# Mutating a helical minibinder against a DUF1805 protein

An arginine sits in a loop just past a short aromatic helix, a conspicuous positive charge beside a largely hydrophobic face of strands. This is our site on the target, a DUF1805 domain-containing protein from Bacillota, and the binder is a helical miniprotein of 93 residues. Every structure and binding effect here is computed, and none is measured.

Target sequence: MVEVKSITVGQYHFAGIYINLPQYPIHFIISTHTILAQDNFSMDYFERLDRPVAVLLCRYTFGFAGILDSEIMSMNHIAKEKGVTIGMKAKDAVILCEEGKDQTI

Starting binder: NNEEEEELLKEIEELLDELVELLSKRFPDSELAKVIAEIVIIFAIFLENYEGQSLKKLIEVIKALVEYFKKNDDPKSPEEVIDAIYSIFEKAQ

The binder's helix 1 runs along the target's N-terminal residues, helix 2 crosses the strands and the short helix, and helix 4 reaches the arginine, R48. Each variant is made from the baseline, the best design so far, and compared with it. Mutations always refer to the binder.

## The middle of helix 2

Following I36K, the target is predicted to be bound far worse than by the baseline. The isoleucine, in helix 2, rests on the target's I19, I26 and F28, and with lysine there the complex cannot be modelled with confidence. The likely cause is a charge forced into a hydrophobic patch, where it would give up water and find no partner.

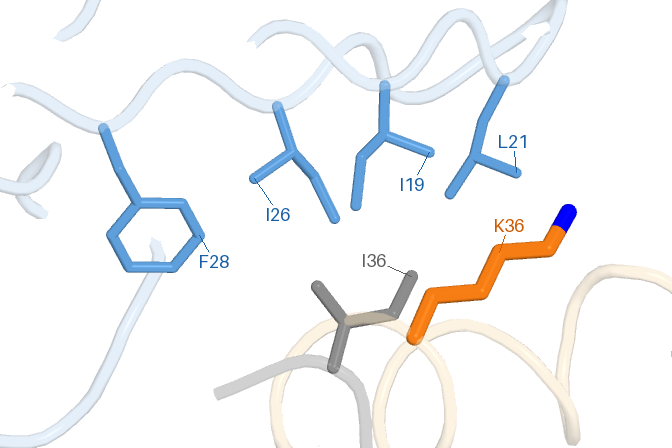
I36K beside target I19, L21, I26 and F28, with the old side chain gray, the new one orange and the target's residues blue. The close-ups each come from a single predicted structure, whose polar contacts are dashed; only those that persist from model to model count as bonds in the text.

## Helix 1 and the target's N-terminal stretch

The predicted effect of L9N+E13D on binding is strongly negative. In the baseline, L9 only grazes target V4, K5 and S6, while E13 lies against V2, E3 and V4 and hydrogen-bonds to the V4 backbone. The variant yields no reliable binding geometry. Aspartate may be too short to reach that backbone, and both new residues are poorer helix formers, but we cannot divide the blame between them.

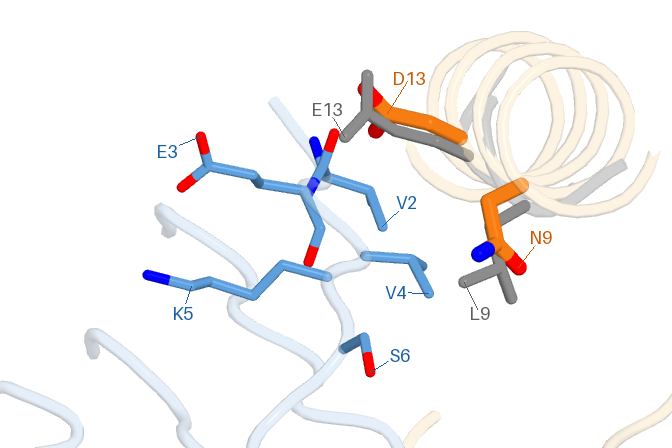
L9N+E13D alongside target V2, E3, V4, K5 and S6.

With E13Q, predicted binding stays put. Glutamine keeps the contacts with target V2, E3 and V4, including the backbone hydrogen bond. This suggests that the position needs reach and a polar tip more than it needs a negative charge.

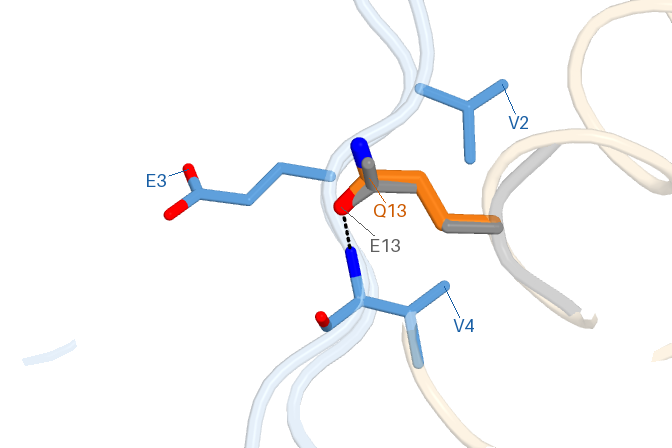
E13Q next to target V2, E3 and V4.

Our model estimates that E5Q leaves binding about the same. The glutamate, near the start of helix 1, hydrogen-bonds to target H13, whereas glutamine makes no consistent contact. A bond this peripheral probably competes with water and is worth little.

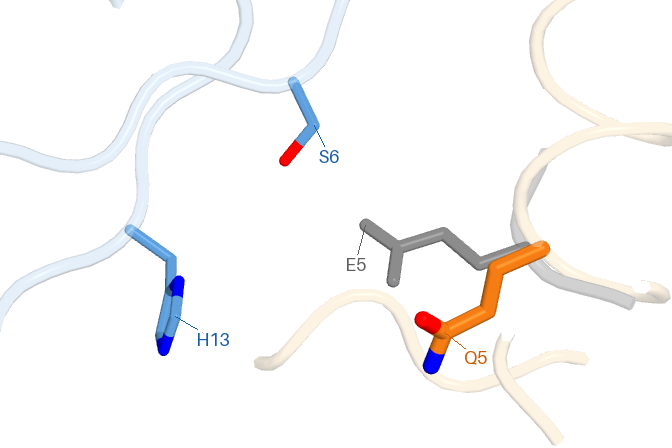
E5Q with target S6 and H13.

Following V20A, we expect the target to be bound worse than by the baseline. The valine, further along helix 1, sits against target V2 and I19, and alanine trades both for M1. Other contacts shift too, with binder E13 losing its packing against target V2. Removing two methyl groups plausibly leaves a hydrophobic gap that the new contacts do not make up for.

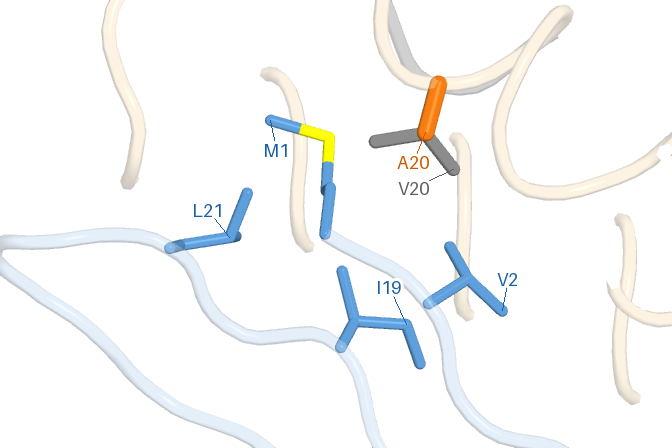
V20A among target M1, V2, I19 and L21.

The computed effect of L9F on binding is neutral. The ring settles against target V4, K5 and S6, which leucine only brushes, and binder F43 picks up V4, while binder Y50 loses target A15. There is evidently room for a larger side chain here, but filling it brings no clear reward, so the baseline is still the starting design.

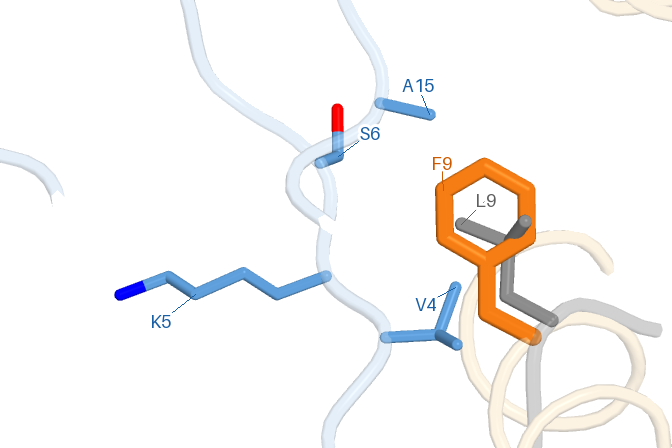
L9F against target V4, K5, S6 and A15.

## Along helix 2 and the loop beyond it

With S30K+K34F, binding is predicted to hold roughly steady. Near the start of helix 2, lysine lies against target Y24, which serine hardly reaches. The phenylalanine keeps the old contact with target Y45 and adds F41, plus a hydrogen bond from its own backbone to Y45. However, binder A33, A37 and E38 lose target F41, F46 and R48, respectively, so gains and losses may simply cancel.

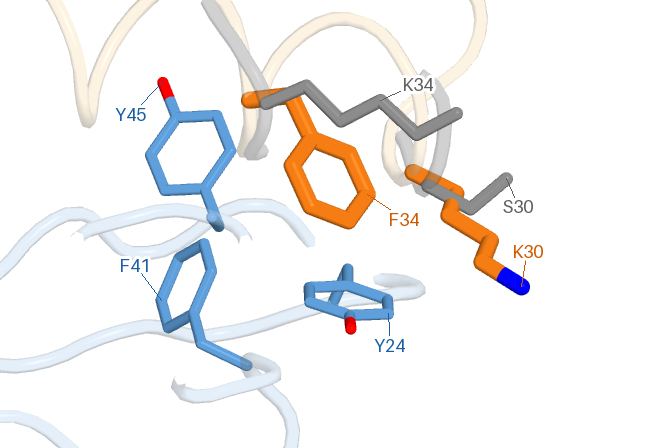
S30K+K34F with target Y24, F41 and Y45.

Our model estimates that E38I+Y50H diminishes binding. E38, in helix 2, lies against target R48, whereas isoleucine only skims Y45. Y50, in the following loop, covers target H13, F14 and A15 and hydrogen-bonds to the backbone of the last two, while histidine finds no lasting contact. Helix 4 also suffers, as binder I82 loses its packing on R48 and binder D83 its salt bridge. Either the loop or the arginine contacts could account for the drop, and this variant cannot tell us which.

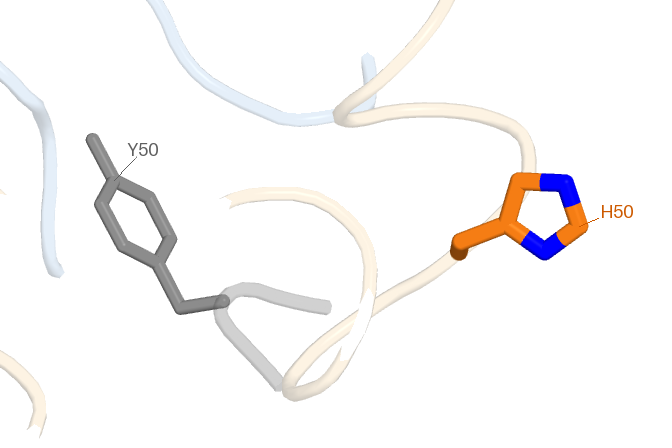
Y50H, with the old binder laid onto the new pose and no target residue close enough to be drawn.

Following V40F, the target is expected to be bound far worse than by the baseline. The valine, midway along helix 2, fits against target F28 and I30. Phenylalanine keeps F28 but exchanges I30 for I17 and I19, and binder A37, F43 and I82 lose target F46, I17 and R48, respectively. A new salt bridge from binder E38 to R48 does not rescue it. The ring is probably too large for this spot and disturbs the seating of the helix.

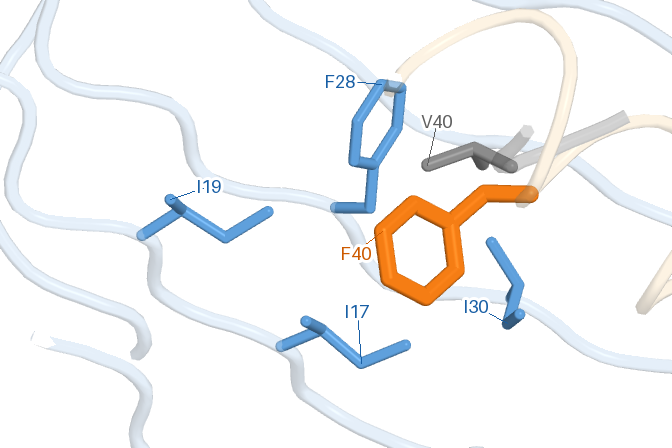
V40F among target I17, I19, F28 and I30.

The predicted effect of I41N on binding is positive, and this variant becomes the baseline. Isoleucine, in helix 2, touches target F46 and L49, while asparagine keeps only L49. Contacts are lost elsewhere too, including hydrogen bonds from binder D29 and Y50 to the target backbone, so the contacts do not explain the gain. One possibility is that a small amide suits the boundary between the target's short helix and its polar loop.

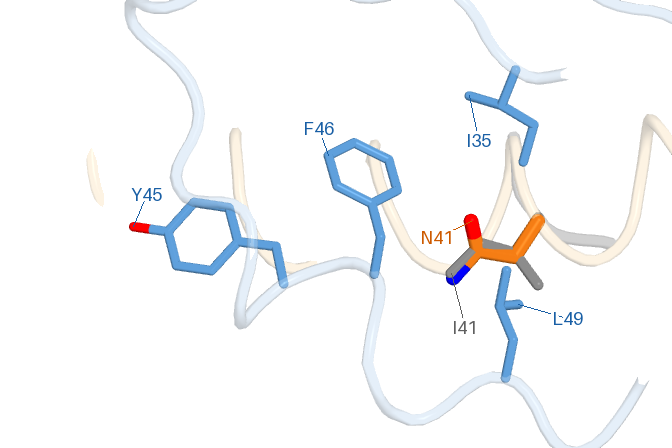
I41N near target I35, Y45, F46 and L49.

When L47M is added, predicted binding stays where it is. At the end of helix 2, methionine covers target A15, I30 and S31 just as leucine does. Nearby, binder N41 gains a hydrogen bond to the target's Y45 backbone, while binder F43 loses target I17 and I30. The two similarly sized hydrophobic residues seem interchangeable, and leucine stays.

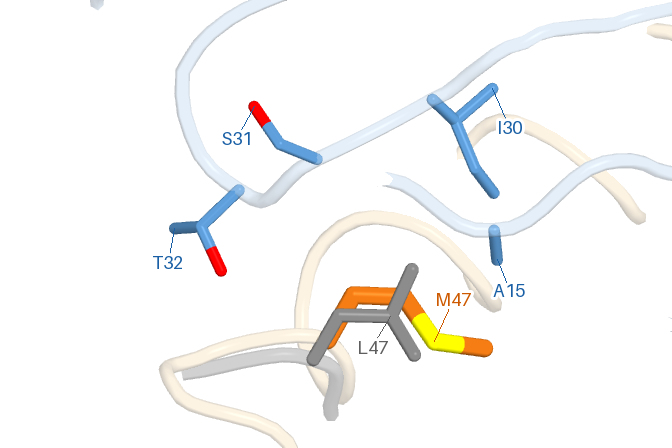
L47M against target A15, I30, S31 and T32.

Our model estimates that A33M boosts binding, so it joins I41N in the baseline. Alanine, early in helix 2, already touches target Y24 and F41, and methionine keeps both while extending to N40. Binder D17 also gains a hydrogen bond to the target's M1 backbone, although binder L32 loses target L21. A flexible, sulfur-containing side chain sits well against aromatic rings, and it probably fills space that alanine leaves empty.

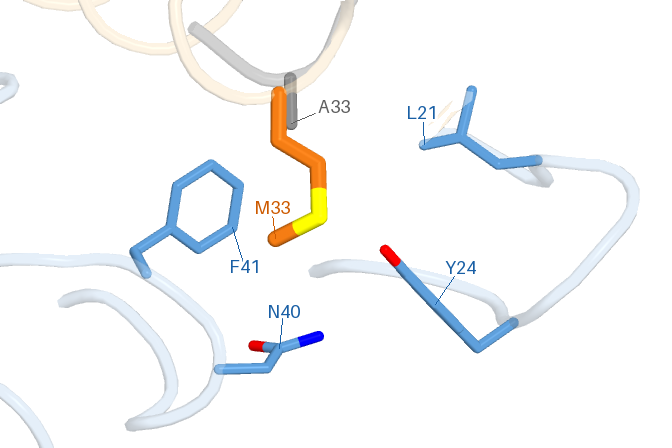
A33M with target L21, Y24, N40 and F41.

Following A44L, we predict that the target is bound worse than by this new baseline. The alanine, late in helix 2, hydrogen-bonds through its backbone to target T32. Leucine presses against S31, T32 and I35, but that bond disappears. So do the hydrogen bonds that binder N41 makes to target R51 in the current baseline. The extra bulk probably holds the helix too far off for these short-range interactions.

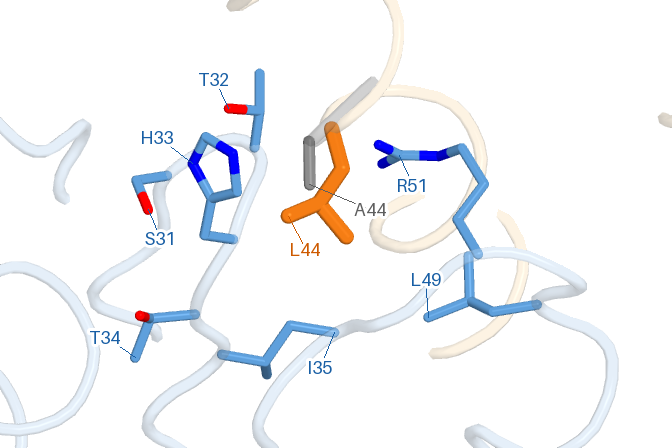
A44L beside target S31, T32, H33, T34, I35, L49 and R51.

## Helix 1 at the edge of the strand

The computed effect of E13Q, now made alongside N41 and M33, is neutral. Glutamine again preserves the packing on target V2, E3 and V4 and the hydrogen bond to the V4 backbone. Binder L9 slips off V4 and binder N41 loses its backbone bond to target R51, at no evident cost. The charge looks dispensable in both backgrounds, and the baseline keeps glutamate.

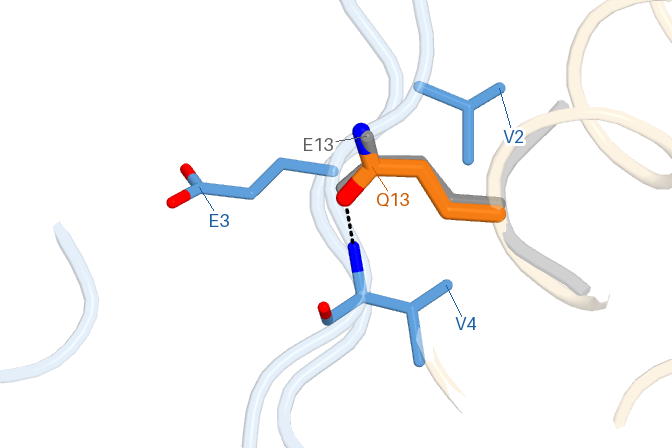
E13Q alongside target V2, E3 and V4.

## The loop after helix 2, and helix 4

With Y50H+Y86E, predicted binding goes up, and both mutations enter the baseline. Histidine once more gives up the tyrosine's contacts with target H13, F14 and A15. In helix 4, Y86 lies against target R48 and L49, and glutamate keeps L49 while forming a salt bridge with R48.

That second acid on the arginine, alongside binder D83, is the most plausible source of the gain, although Y86E is never tested alone. It would also fit the earlier E38I+Y50H result: the loop contacts vanish in both variants, but the interaction with R48 weakens there and gains a salt bridge here.

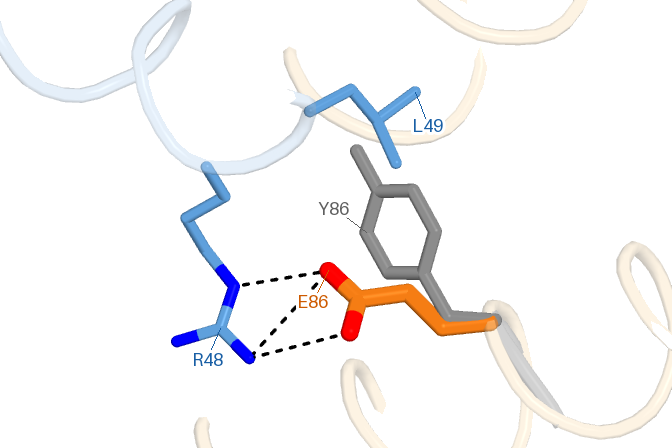
Y86E with target R48 and L49.

## The start of helix 1

Our model estimates that E5V makes no real difference to binding, and it is not kept. In this baseline the glutamate makes only glancing contact with target S6, and valine does the same. Together with E5Q, this suggests that the position lies outside the working interface.

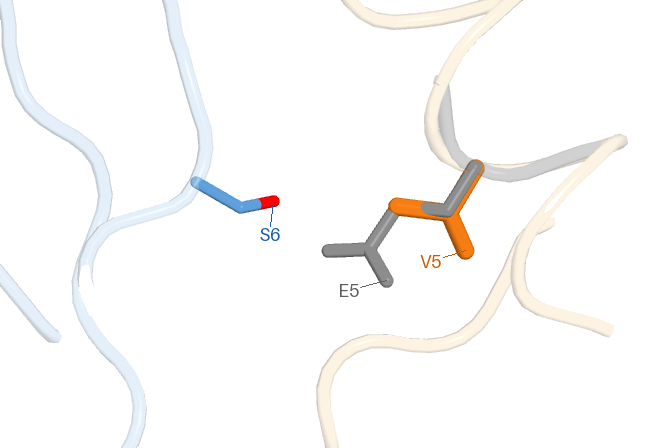
E5V near target S6.

## The resulting complex

The best design overall carries A33M+I41N+Y50H+Y86E. It is predicted to bind far better than the starting design, with a confidently modelled interface.

Final binder: NNEEEEELLKEIEELLDELVELLSKRFPDSELMKVIAEIVNIFAIFLENHEGQSLKKLIEVIKALVEYFKKNDDPKSPEEVIDAIESIFEKAQ

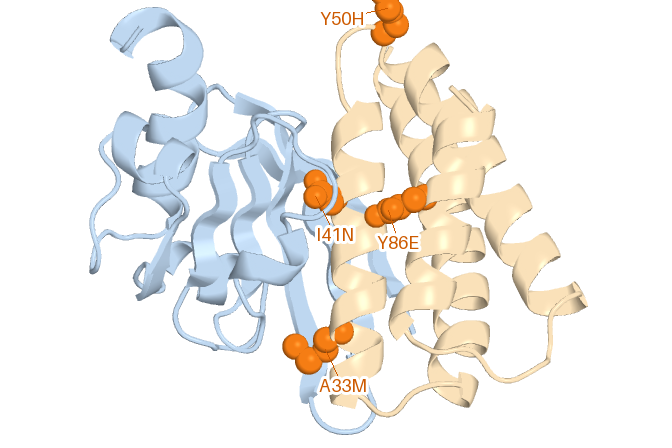
The whole final complex, with the target pale blue, the binder pale orange and the side chains that differ from the start as orange spheres.

## What this target wants

The predictions favor a closely fitted hydrophobic center. Binder I36 and V40 cover target I19, I26, F28 and I30, and binder V20 extends that surface to V2. Keep these aliphatic and near their present size, avoiding a charge at 36, an aromatic ring at 40 and truncation to alanine at 20. Binder position 44 is best left small, so that its backbone can approach target T32, whereas 33 benefits from a longer methionine against target Y24 and F41.

Around that center, the predictions favor well-placed polar groups. Binder position 13 takes glutamate or glutamine, either of which reaches the target's V4 backbone, and L9N+E13D is a combination to avoid. Position 41 prefers asparagine to isoleucine, and in the final model it hydrogen-bonds to target R51 and the F46 backbone. Target R48 appears best served by acids at binder positions 83 and 86, with I82 against its side.

The substitutions tried at binder positions 5, 30, 34 and 47, like phenylalanine at 9, leave predicted binding much the same, and the tyrosine contacts at 50 can be given up, at least in the company of E86. For this target, the predictions value the fit of the center and the pairing of the arginine more than extra contacts at the rim.